# Mutating a minibinder against D-alanyl-D-alanine dipeptidase

The target is D-alanyl-D-alanine dipeptidase from Actinomycetes.

Target sequence: MPKILLISDERVAAIPVRDCGELLCDLRDIPALRAAVADVHVRTGVADRLVAAQTLLPRGVRLLVVAGYRSPAEQERLFAEHSVRLTTDHPEWTVDQVRTAASRHIAPPELAPHVAGAAVTLTLCTDDGAELPMGTAVDADLVANARALVTASTIISPEERANRSVLSGAMGAVELVNYPTLWWHWSYGDRYWAHVTGRPSARYGPVPPPGER

Starting binder: SPESAQEFLEFLEEILEEYLEPIQEQLEELEEEFEDEDDEDDAEDLEENRELYEYYRSANENFMERLDDRLRQMDDEELEYLLNRFMRRRDR

Predicted structure:
């Protein structure tokens, strides 16, 4: 059946990882990039692409990185919380239905590109730090906003679609791929990226948290 | 220079097209499947995928138009920086 490809799809999950060994780098060490929080890490290849994307964006428009690497434990917590919410709202769903539905927004840790250091949660802001309207806030309730969270959503305003389009063009130009159920989720080198781009293996797999440095 | 900017635009255009081609091919295959089966749930999924394809295609076109103007205004140092970043990425 044709549908939006999910991170939980068997074809994505089956992609082997041949981890290239790139380290997680701290965005605090990268002055060209702006992060919404102090502790954001991504693989080196992701960081390099984000820097390139920043130079391709229109003047006065900046990437704002809201999240990067998540430890397996943090990802599991997020996945479990979202799954409980869905189970409560849909008591008739099987475990498999809940897992599939949850993965539209929060993947389990073994599949999550964030645990590989491959994914970012991104939005746009002005030089002054004012976030551009994107149709939802990045921290919007996943259940209540599911239709507006879809990247190609038709229920958001033309201005909001135009802003998403600016982000999407820049990300595509640096070879990140969007997770189409979440306008803010972009990744490079993980299993989802490999499947979408026709690669035989992922460059990045799950890694433990970076040490204190 | 204008020549370096044009080469960079062609390079990026190829990257963006390479991304869209598999998506377009998948949609064409799914459209054939739906003509044979005519399932209402399948029709909704297909339309969602069409909307997604058209969104990315339009976003890429708009990006390339804006980028052309931007690159014509960059100095040689900025352009050299971009080319070096992209060439290093591709050489891996």
């Amino acid at each position: 059946m044709p549908k939006i490809l999910l991170i939980s799809d068997e074809r994505v999950a089956a992609i082997p990882v041949r981890d290239c060994g790139e380290l997680l780098c701290d965005l605090r060490d990268i002055p060209a990039l702006r992060a919404a929080v102090a502790d954001v890490h991504v693989r080196t290849g992701v960081a390099d692409r984000l820097v390139a994307a920043q130079t391709l964006l229109p003047r006065g428009v900046r990437l704002l990185v809201v999240a990067g690497y998540r430890s397996p434990a943090e990802q599991e917590r997020l996945f479990a919380e979202h799954s409980v919410r869905l189970t409560t709202d849909h008591p008739e769903w099987t475990v498999d239905q809940v897992r599939t539905a949850a993965s539209r927004h929060i993947a389990p840790p073994e599949l999550a590109p964030h645990v590989a250091g491959a994914a970012v949660t991104l939005t746009l802001c002005t030089d002054d730090g004012a976030e551009l309207p994107m149709g939802t806030a990045v921290d919007a309730d996943l259940v209540a906003n599911a239709r507006a969270l879809v990247t190609a959503s038709t229920i958001i305003s033309p201005e909001e679609r135009a802003n998403r389009s600016v982000l999407s063009g820049a990300m595509g130009a640096v070879e990140l791929v969007n997770y189409p159920t979440l306008w803010w989720h972009w990744s490079y080198g993980d299993r989802y990226w490999a499947h979408v781009t026709g690669r035989p293996s992922a460059r990045y797999g799950p890694v433990p948290p970076p040490g204190e440095r | 220079s204008p020549e370096s900017a044009q080469e960079f635009l062609e390079f990026l255009e190829e990257i963006l097209e390479e991304y869209l081609e598999p998506i377009q091919e998948q949609l064409e295959e799914l459209e054939e499947e739906f003509e044979d089966e005519d399932d209402e749930d399948d029709a909704e999924d297909l339309e969602e995928n069409r909307e997604l394809y058209e969104y990315y295609r339009s976003a890429n076109e708009n990006f390339m138009e804006r980028l052309d103007d931007r690159l014509r205004q960059m100095d040689d140092e900025e352009l050299e920086y971009l080319l070096n970043r992209f060439m290093r990425r591709r050489d891996r």

Every structure and binding effect described here is predicted by computation, not measured.

## Trial 1: Y55V

Binder Tyr55, in helix 2, packs against target Thr151, Ala152, Arg164, Ser165 and Ser168, hydrogen bonding to Ser168 and the backbones of Arg164 and Ser165. What happens with valine here?

Result: Predicted affinity decreases sharply, and the binder cannot be placed reliably. Valine probably lacks both the reach to fill this site and the hydroxyl to bond there. The starting design remains the running best.

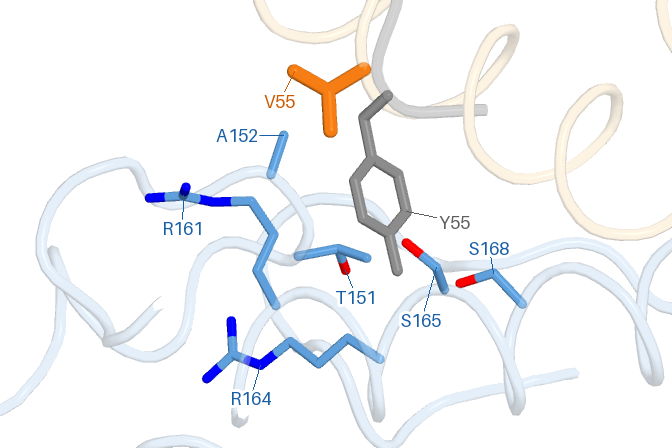
Y55V near target Arg164, Ser165 and Ser168, with the old side chain gray, the new one orange and target residues blue. Throughout, dashed lines are the polar contacts of just the one model drawn; the text counts only contacts that most of the models share.

## Trial 2: I15Y and F63Y

Binder Ile15, in helix 1, rests on target Glu175, while binder Phe63, in helix 2, lies against target Leu56, Gly169, Ala170 and Ala173. How do tyrosines fare at both positions?

Result: The pair is predicted to destabilize the complex severely and is dropped. No dependable pose emerges. A hydroxyl may be unwelcome in Phe63's nonpolar site, but extra bulk at position 15 could also be responsible.

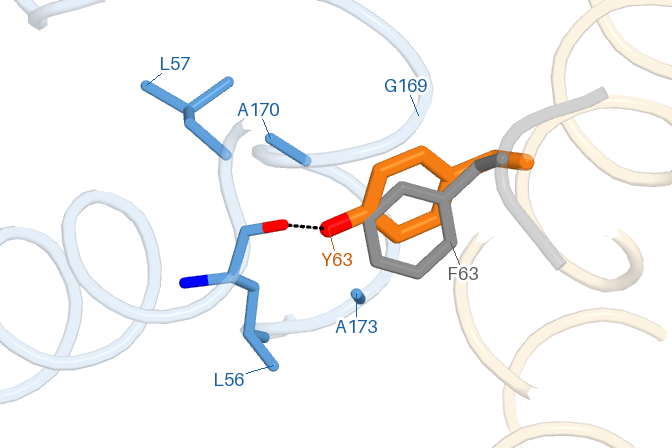
F63Y beside target Leu56, Gly169, Ala170 and Ala173.

## Trial 3: L67K and R89A

Binder Leu67, in helix 2, touches target Leu56. Binder Arg89, in helix 3, sits near the similarly charged target Arg49. What follows from moving a positive charge in this way?

Result: The mutations are predicted to be harmless together, but are not kept. Lys67 preserves contact with Leu56, plausibly through its carbon chain, and hydrogen bonds to its backbone. Ala89 meets target Asp48 and Arg49. Any relief from repulsion may be offset elsewhere, as binder Arg70 loses its bond to target Thr55.

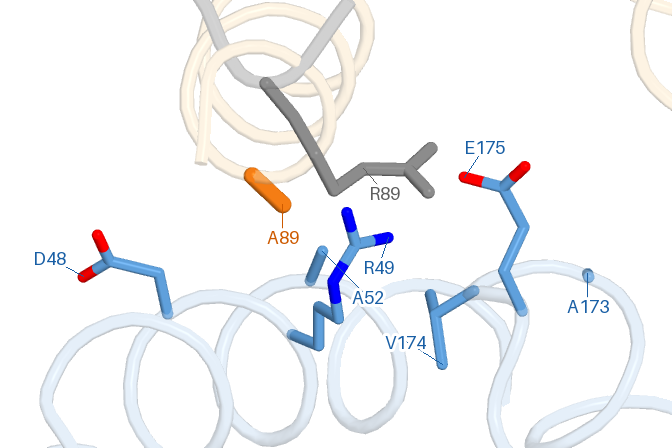
R89A beside target Asp48 and Arg49.

## Trial 4: F8L

Binder Phe8, in helix 1, packs on target Leu56. What does the smaller leucine do?

Result: Predicted affinity increases, and F8L joins the running best. Leu8 has no consistent target contact, but binder Ile15 now reaches target Ala173, and binder Tyr81 packs on target Ala52 and bonds to its backbone. Removing the ring may let neighboring side chains settle more closely.

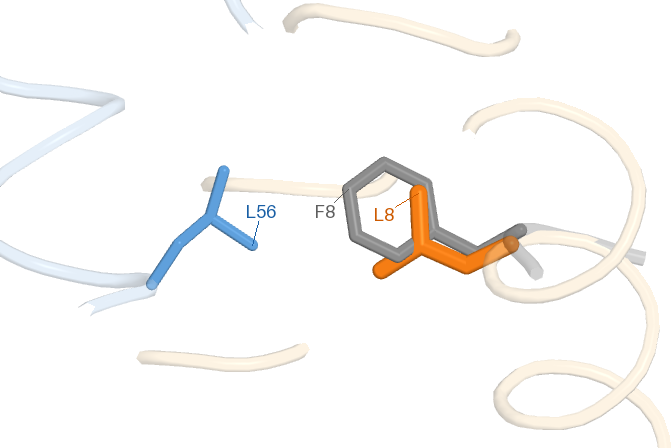
F8L near target Leu56.

## Trial 5: E48D and R92Q

Binder Glu48, in helix 2, brushes target Lys3 and Ile4, and the binder's terminal Arg92 grazes target Arg203. Does shortening one and neutralizing the other matter?

Result: Predicted affinity is essentially unchanged, so the running best stands. Neither new residue holds a target contact, suggesting that these glancing interactions contribute little.

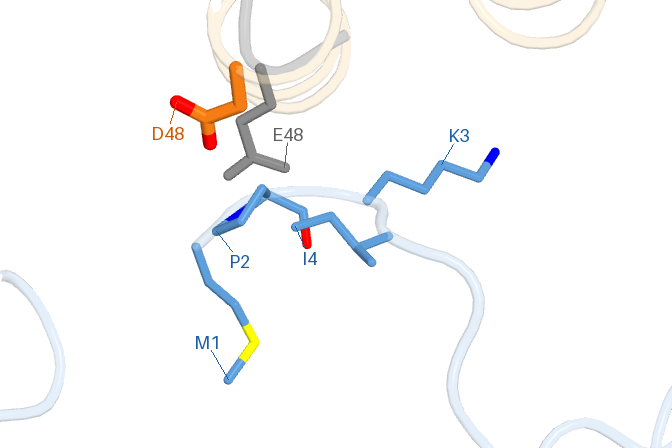
E48D near target Lys3 and Ile4.

## Trial 6: R70Q and Y81W

Binder Arg70, in helix 2, hydrogen bonds to the backbones of target Thr55 and Leu57. Binder Tyr81, in helix 3, bonds to target Ala52 and packs on it and Thr55. How do glutamine and tryptophan compare?

Result: This is neither a better nor a poorer predicted binder, and it is set aside. Gln70 retains the Thr55 bond, and Trp81 still lies on Thr55. New contacts from binder Arg66 and Leu67 around target Leu56 may make up for the lost bonds.

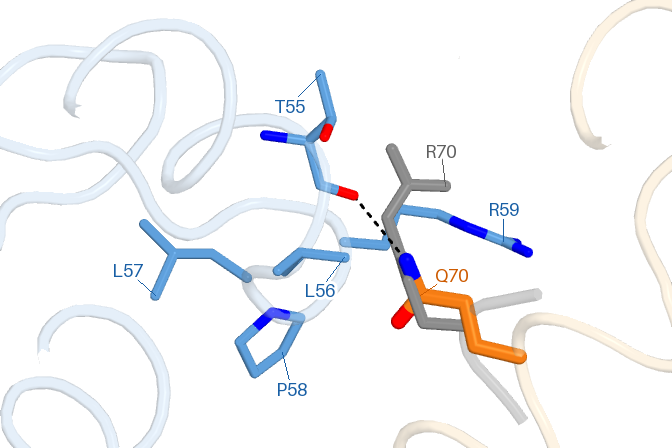
R70Q beside target Thr55, Leu56 and Leu57.

## Trial 7: L12K and R70Y

Binder Leu12, in helix 1, packs on target Leu56, near the backbone that binder Arg70 bonds to. What happens with lysine and tyrosine in their places?

Result: The combination is predicted to be very harmful and is discarded. Lys12 contacts target Ala173 instead, bonding to its backbone. Tyr70 only skims target Thr55 and Leu57, and binder Tyr81 loses its hold. A charge beside the nonpolar patch and the missing bonds at position 70 are both plausible causes.

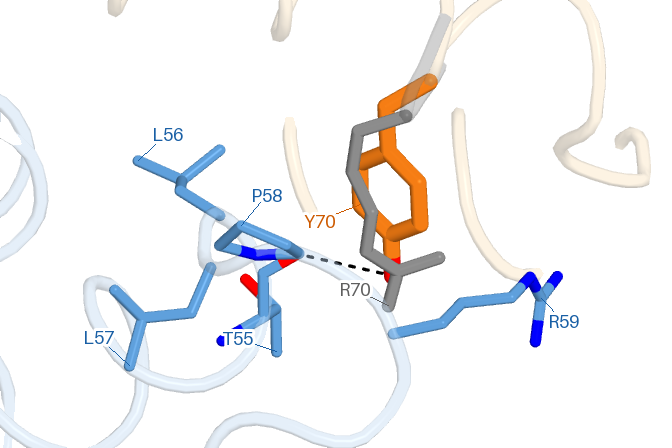
R70Y beside target Thr55 and Leu57.

## Trial 8: E78N

Binder Glu78, in helix 3, makes marginal contact with target Thr55. Does a shorter, neutral asparagine make a difference?

Result: The mutation is predicted to be harmless, without earning a place in the running best. Asn78 packs on Thr55 while binder Tyr81 slips off it, so one contact may simply replace another.

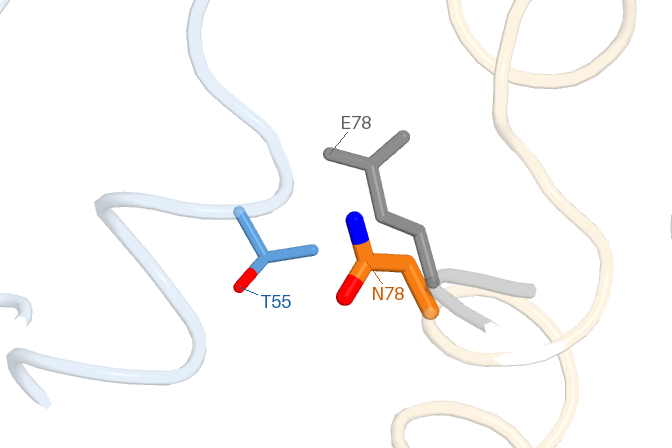
E78N beside target Thr55.

## Trial 9: Y81V

Binder Tyr81 covers target Ala52 and Thr55 and bonds to the Ala52 backbone. What if it shrinks to valine?

Result: Predicted affinity holds about level, and Tyr81 stays. Val81 makes no lasting contact, while binder Arg85 moves against Ala52. Since tryptophan is also tolerated in trial 6, this position appears forgiving.

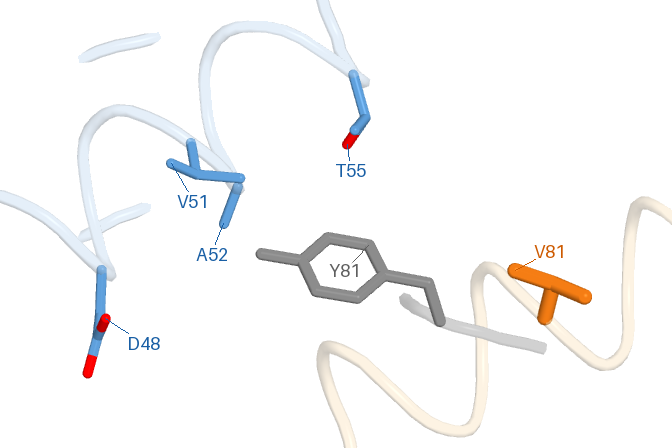
Y81V near target Ala52 and Thr55.

## Trial 10: Y19Q and P22F

In helix 1, binder Tyr19 packs on target Val177 and bonds to the backbone of target Asn178, while binder Pro22 lightly touches target Val196. What do glutamine and phenylalanine bring?

Result: The pair is predicted to stabilize the complex, and both mutations enter the running best. Gln19 bonds to the backbone of target Gly172, and Phe22 only grazes Val196. Farther away, binder Leu46 gains contact with target Pro2, and binder Met74 with target Leu56. Replacing a proline could regularize the helix and reseat the binder, but neither mutation can be credited alone.

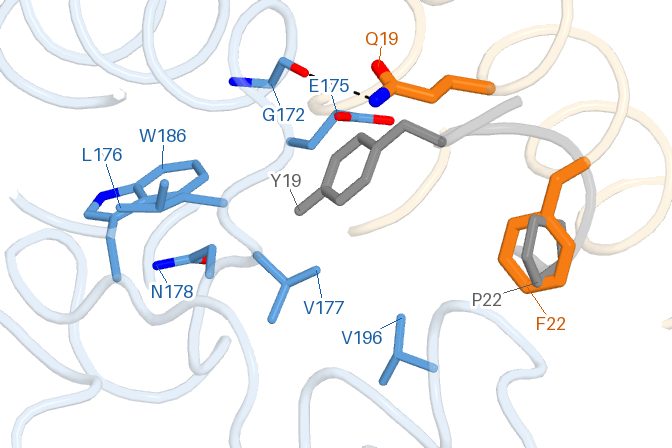
Y19Q and P22F near target Gly172, Val177, Asn178 and Val196.

## Trial 11: E51H and R85K

Binder Glu51, in helix 2, skims target Ala152 and Thr154. Binder Arg85, in helix 3, forms a salt bridge with target Asp48. Can histidine and lysine stand in?

Result: The variant is a poorer predicted binder and is not kept. His51 packs on Thr154, but Lys85 scarcely reaches Asp48. Lysine lacks arginine's broad bonding group, so the lost bridge is a likely cost, though E51H may contribute.

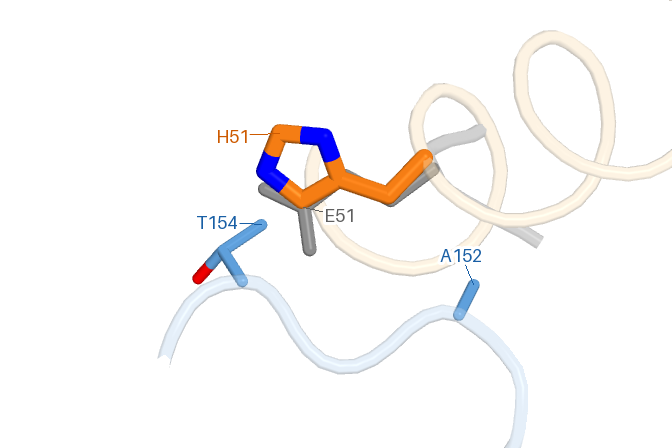
E51H beside target Ala152 and Thr154.

## Trial 12: R89F

In the running best, binder Arg89 has only faint contact with target Asp48. How does an aromatic ring behave here?

Result: Predicted affinity hardly moves, and the running best is unchanged. Phe89 packs on target Asp48, Arg49 and Ala52, but binder Tyr81 lets go of Asp48 and Ala52. The gains and losses may cancel.

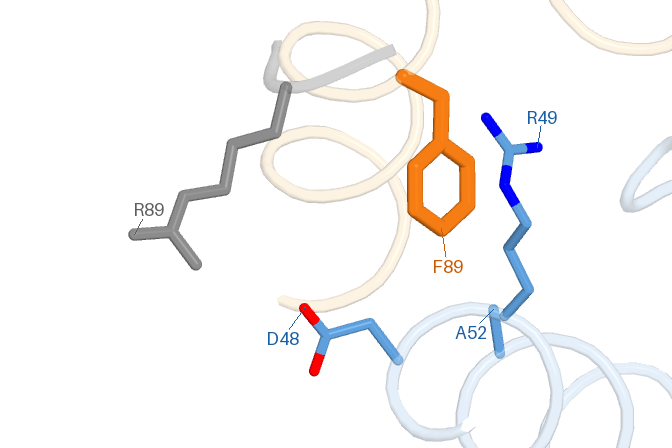
R89F beside target Asp48, Arg49 and Ala52, with the old binder laid onto the new pose.

## Trial 13: L30H

Binder Leu30, in helix 1, has no regular contact with the target. What does histidine do there?

Result: Predicted affinity decreases, so Leu30 stays. His30 just brushes target Pro2, while the contacts of binder Leu46 with Pro2 and binder Met74 with target Leu56 disappear. Leucine may support the binder's own packing, an effect that interface contacts cannot confirm.

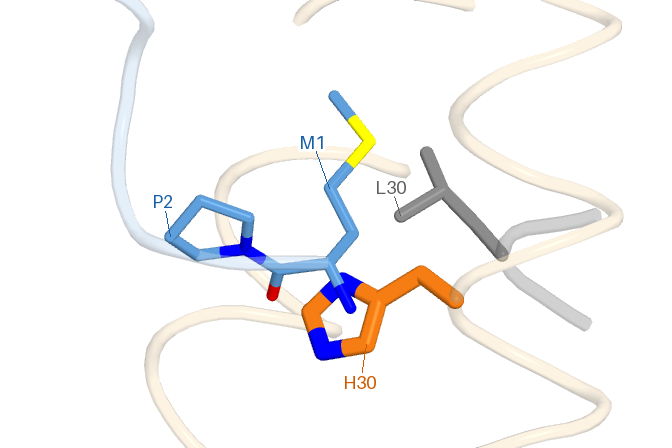
L30H near target Met1 and Pro2.

## Trial 14: R66M

Binder Arg66, in helix 2, does not steadily touch the target. What changes with a nonpolar methionine?

Result: This mutation is predicted to be harmless and is not carried forward. Met66 only grazes target Leu56, probably too lightly to matter.

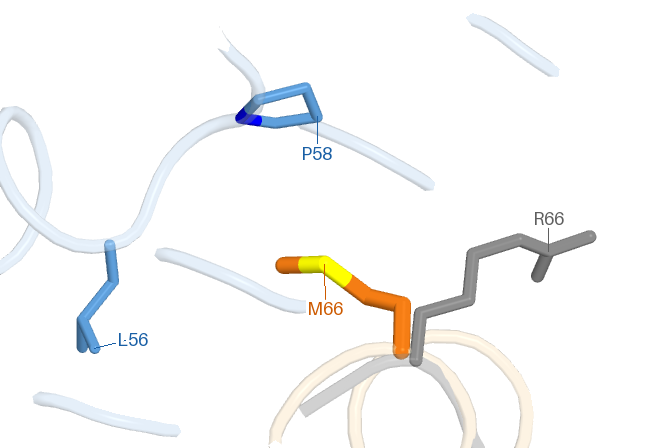
R66M near target Leu56 and Pro58.

## Trial 15: I15A and R89F

Binder Ile15 packs on target Glu175, and binder Arg89 sits at the fringe of target Asp48. What happens when alanine at position 15 accompanies phenylalanine at 89?

Result: Together they are predicted to destabilize the complex, and both are dropped. Phe89 packs as in trial 12, but Ala15 only skims target Gly172, Ala173 and Glu175, and binder Gln19 loses its bond to Gly172. Because R89F alone is neutral, the loss of isoleucine's bulk is the likelier cause.

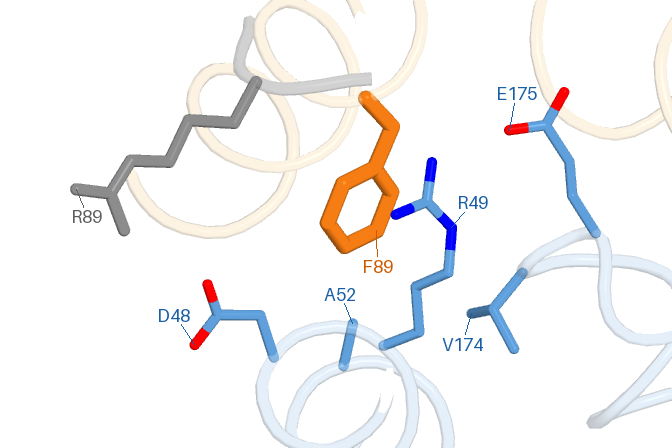
R89F beside target Asp48, Arg49 and Ala52, with the old binder laid onto the new pose.

## Trial 16: L71Y

Binder Leu71, in helix 2, lies at the edge of target Leu56. How does the larger tyrosine fare?

Result: L71Y is predicted to be harmful and is rejected. Tyr71 finds no stable contact, and binder Met74 comes off target Thr55. The ring may disturb local packing, though the contacts explain little.

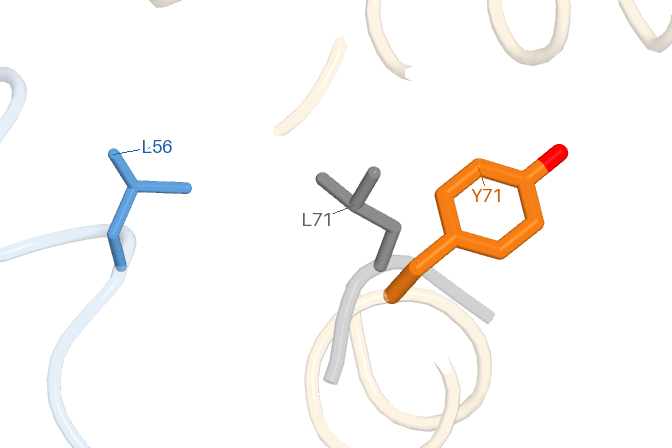
L71Y near target Leu56.

## The overall best

The design from trial 10, carrying F8L, Y19Q and P22F, is a far better predicted binder than the starting design.

Final sequence: SPESAQELLEFLEEILEEQLEFIQEQLEELEEEFEDEDDEDDAEDLEENRELYEYYRSANENFMERLDDRLRQMDDEELEYLLNRFMRRRDR

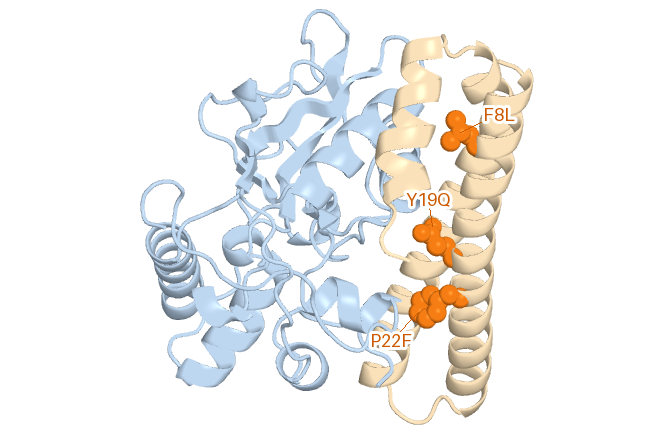
The final complex, with the target pale blue, the binder pale orange and side chains that differ from the start as orange spheres.

## What this target wants from a binder

The predictions favor tyrosine at binder position 55, where it packs and hydrogen bonds around target Arg164, Ser165 and Ser168. They also favor nonpolar cover for target Leu56 and Ala173, supplied by binder Leu12, Leu16, Phe63, Met74 and Leu82, with a side chain of isoleucine's size at 15 against target Glu175.

Around this core, the favored binder has a hydrogen bond donor at 70 for the target backbone near Thr55, and arginine at 85 for target Asp48, although the evidence for both comes from paired mutations. Leucine is preferred to phenylalanine at binder position 8, and Gln19 with Phe22 is favored as a pair. Binder positions 66, 78, 81 and 89 tolerate the substitutions tried.

The predictions argue against shrinking binder Tyr55 or Ile15, and against L30H and L71Y, even though those leucines have little or no target contact. The pairs I15Y with F63Y and L12K with R70Y are strongly disfavored. Added contacts alone are a poor guide, since a gain at one position often comes with a loss nearby.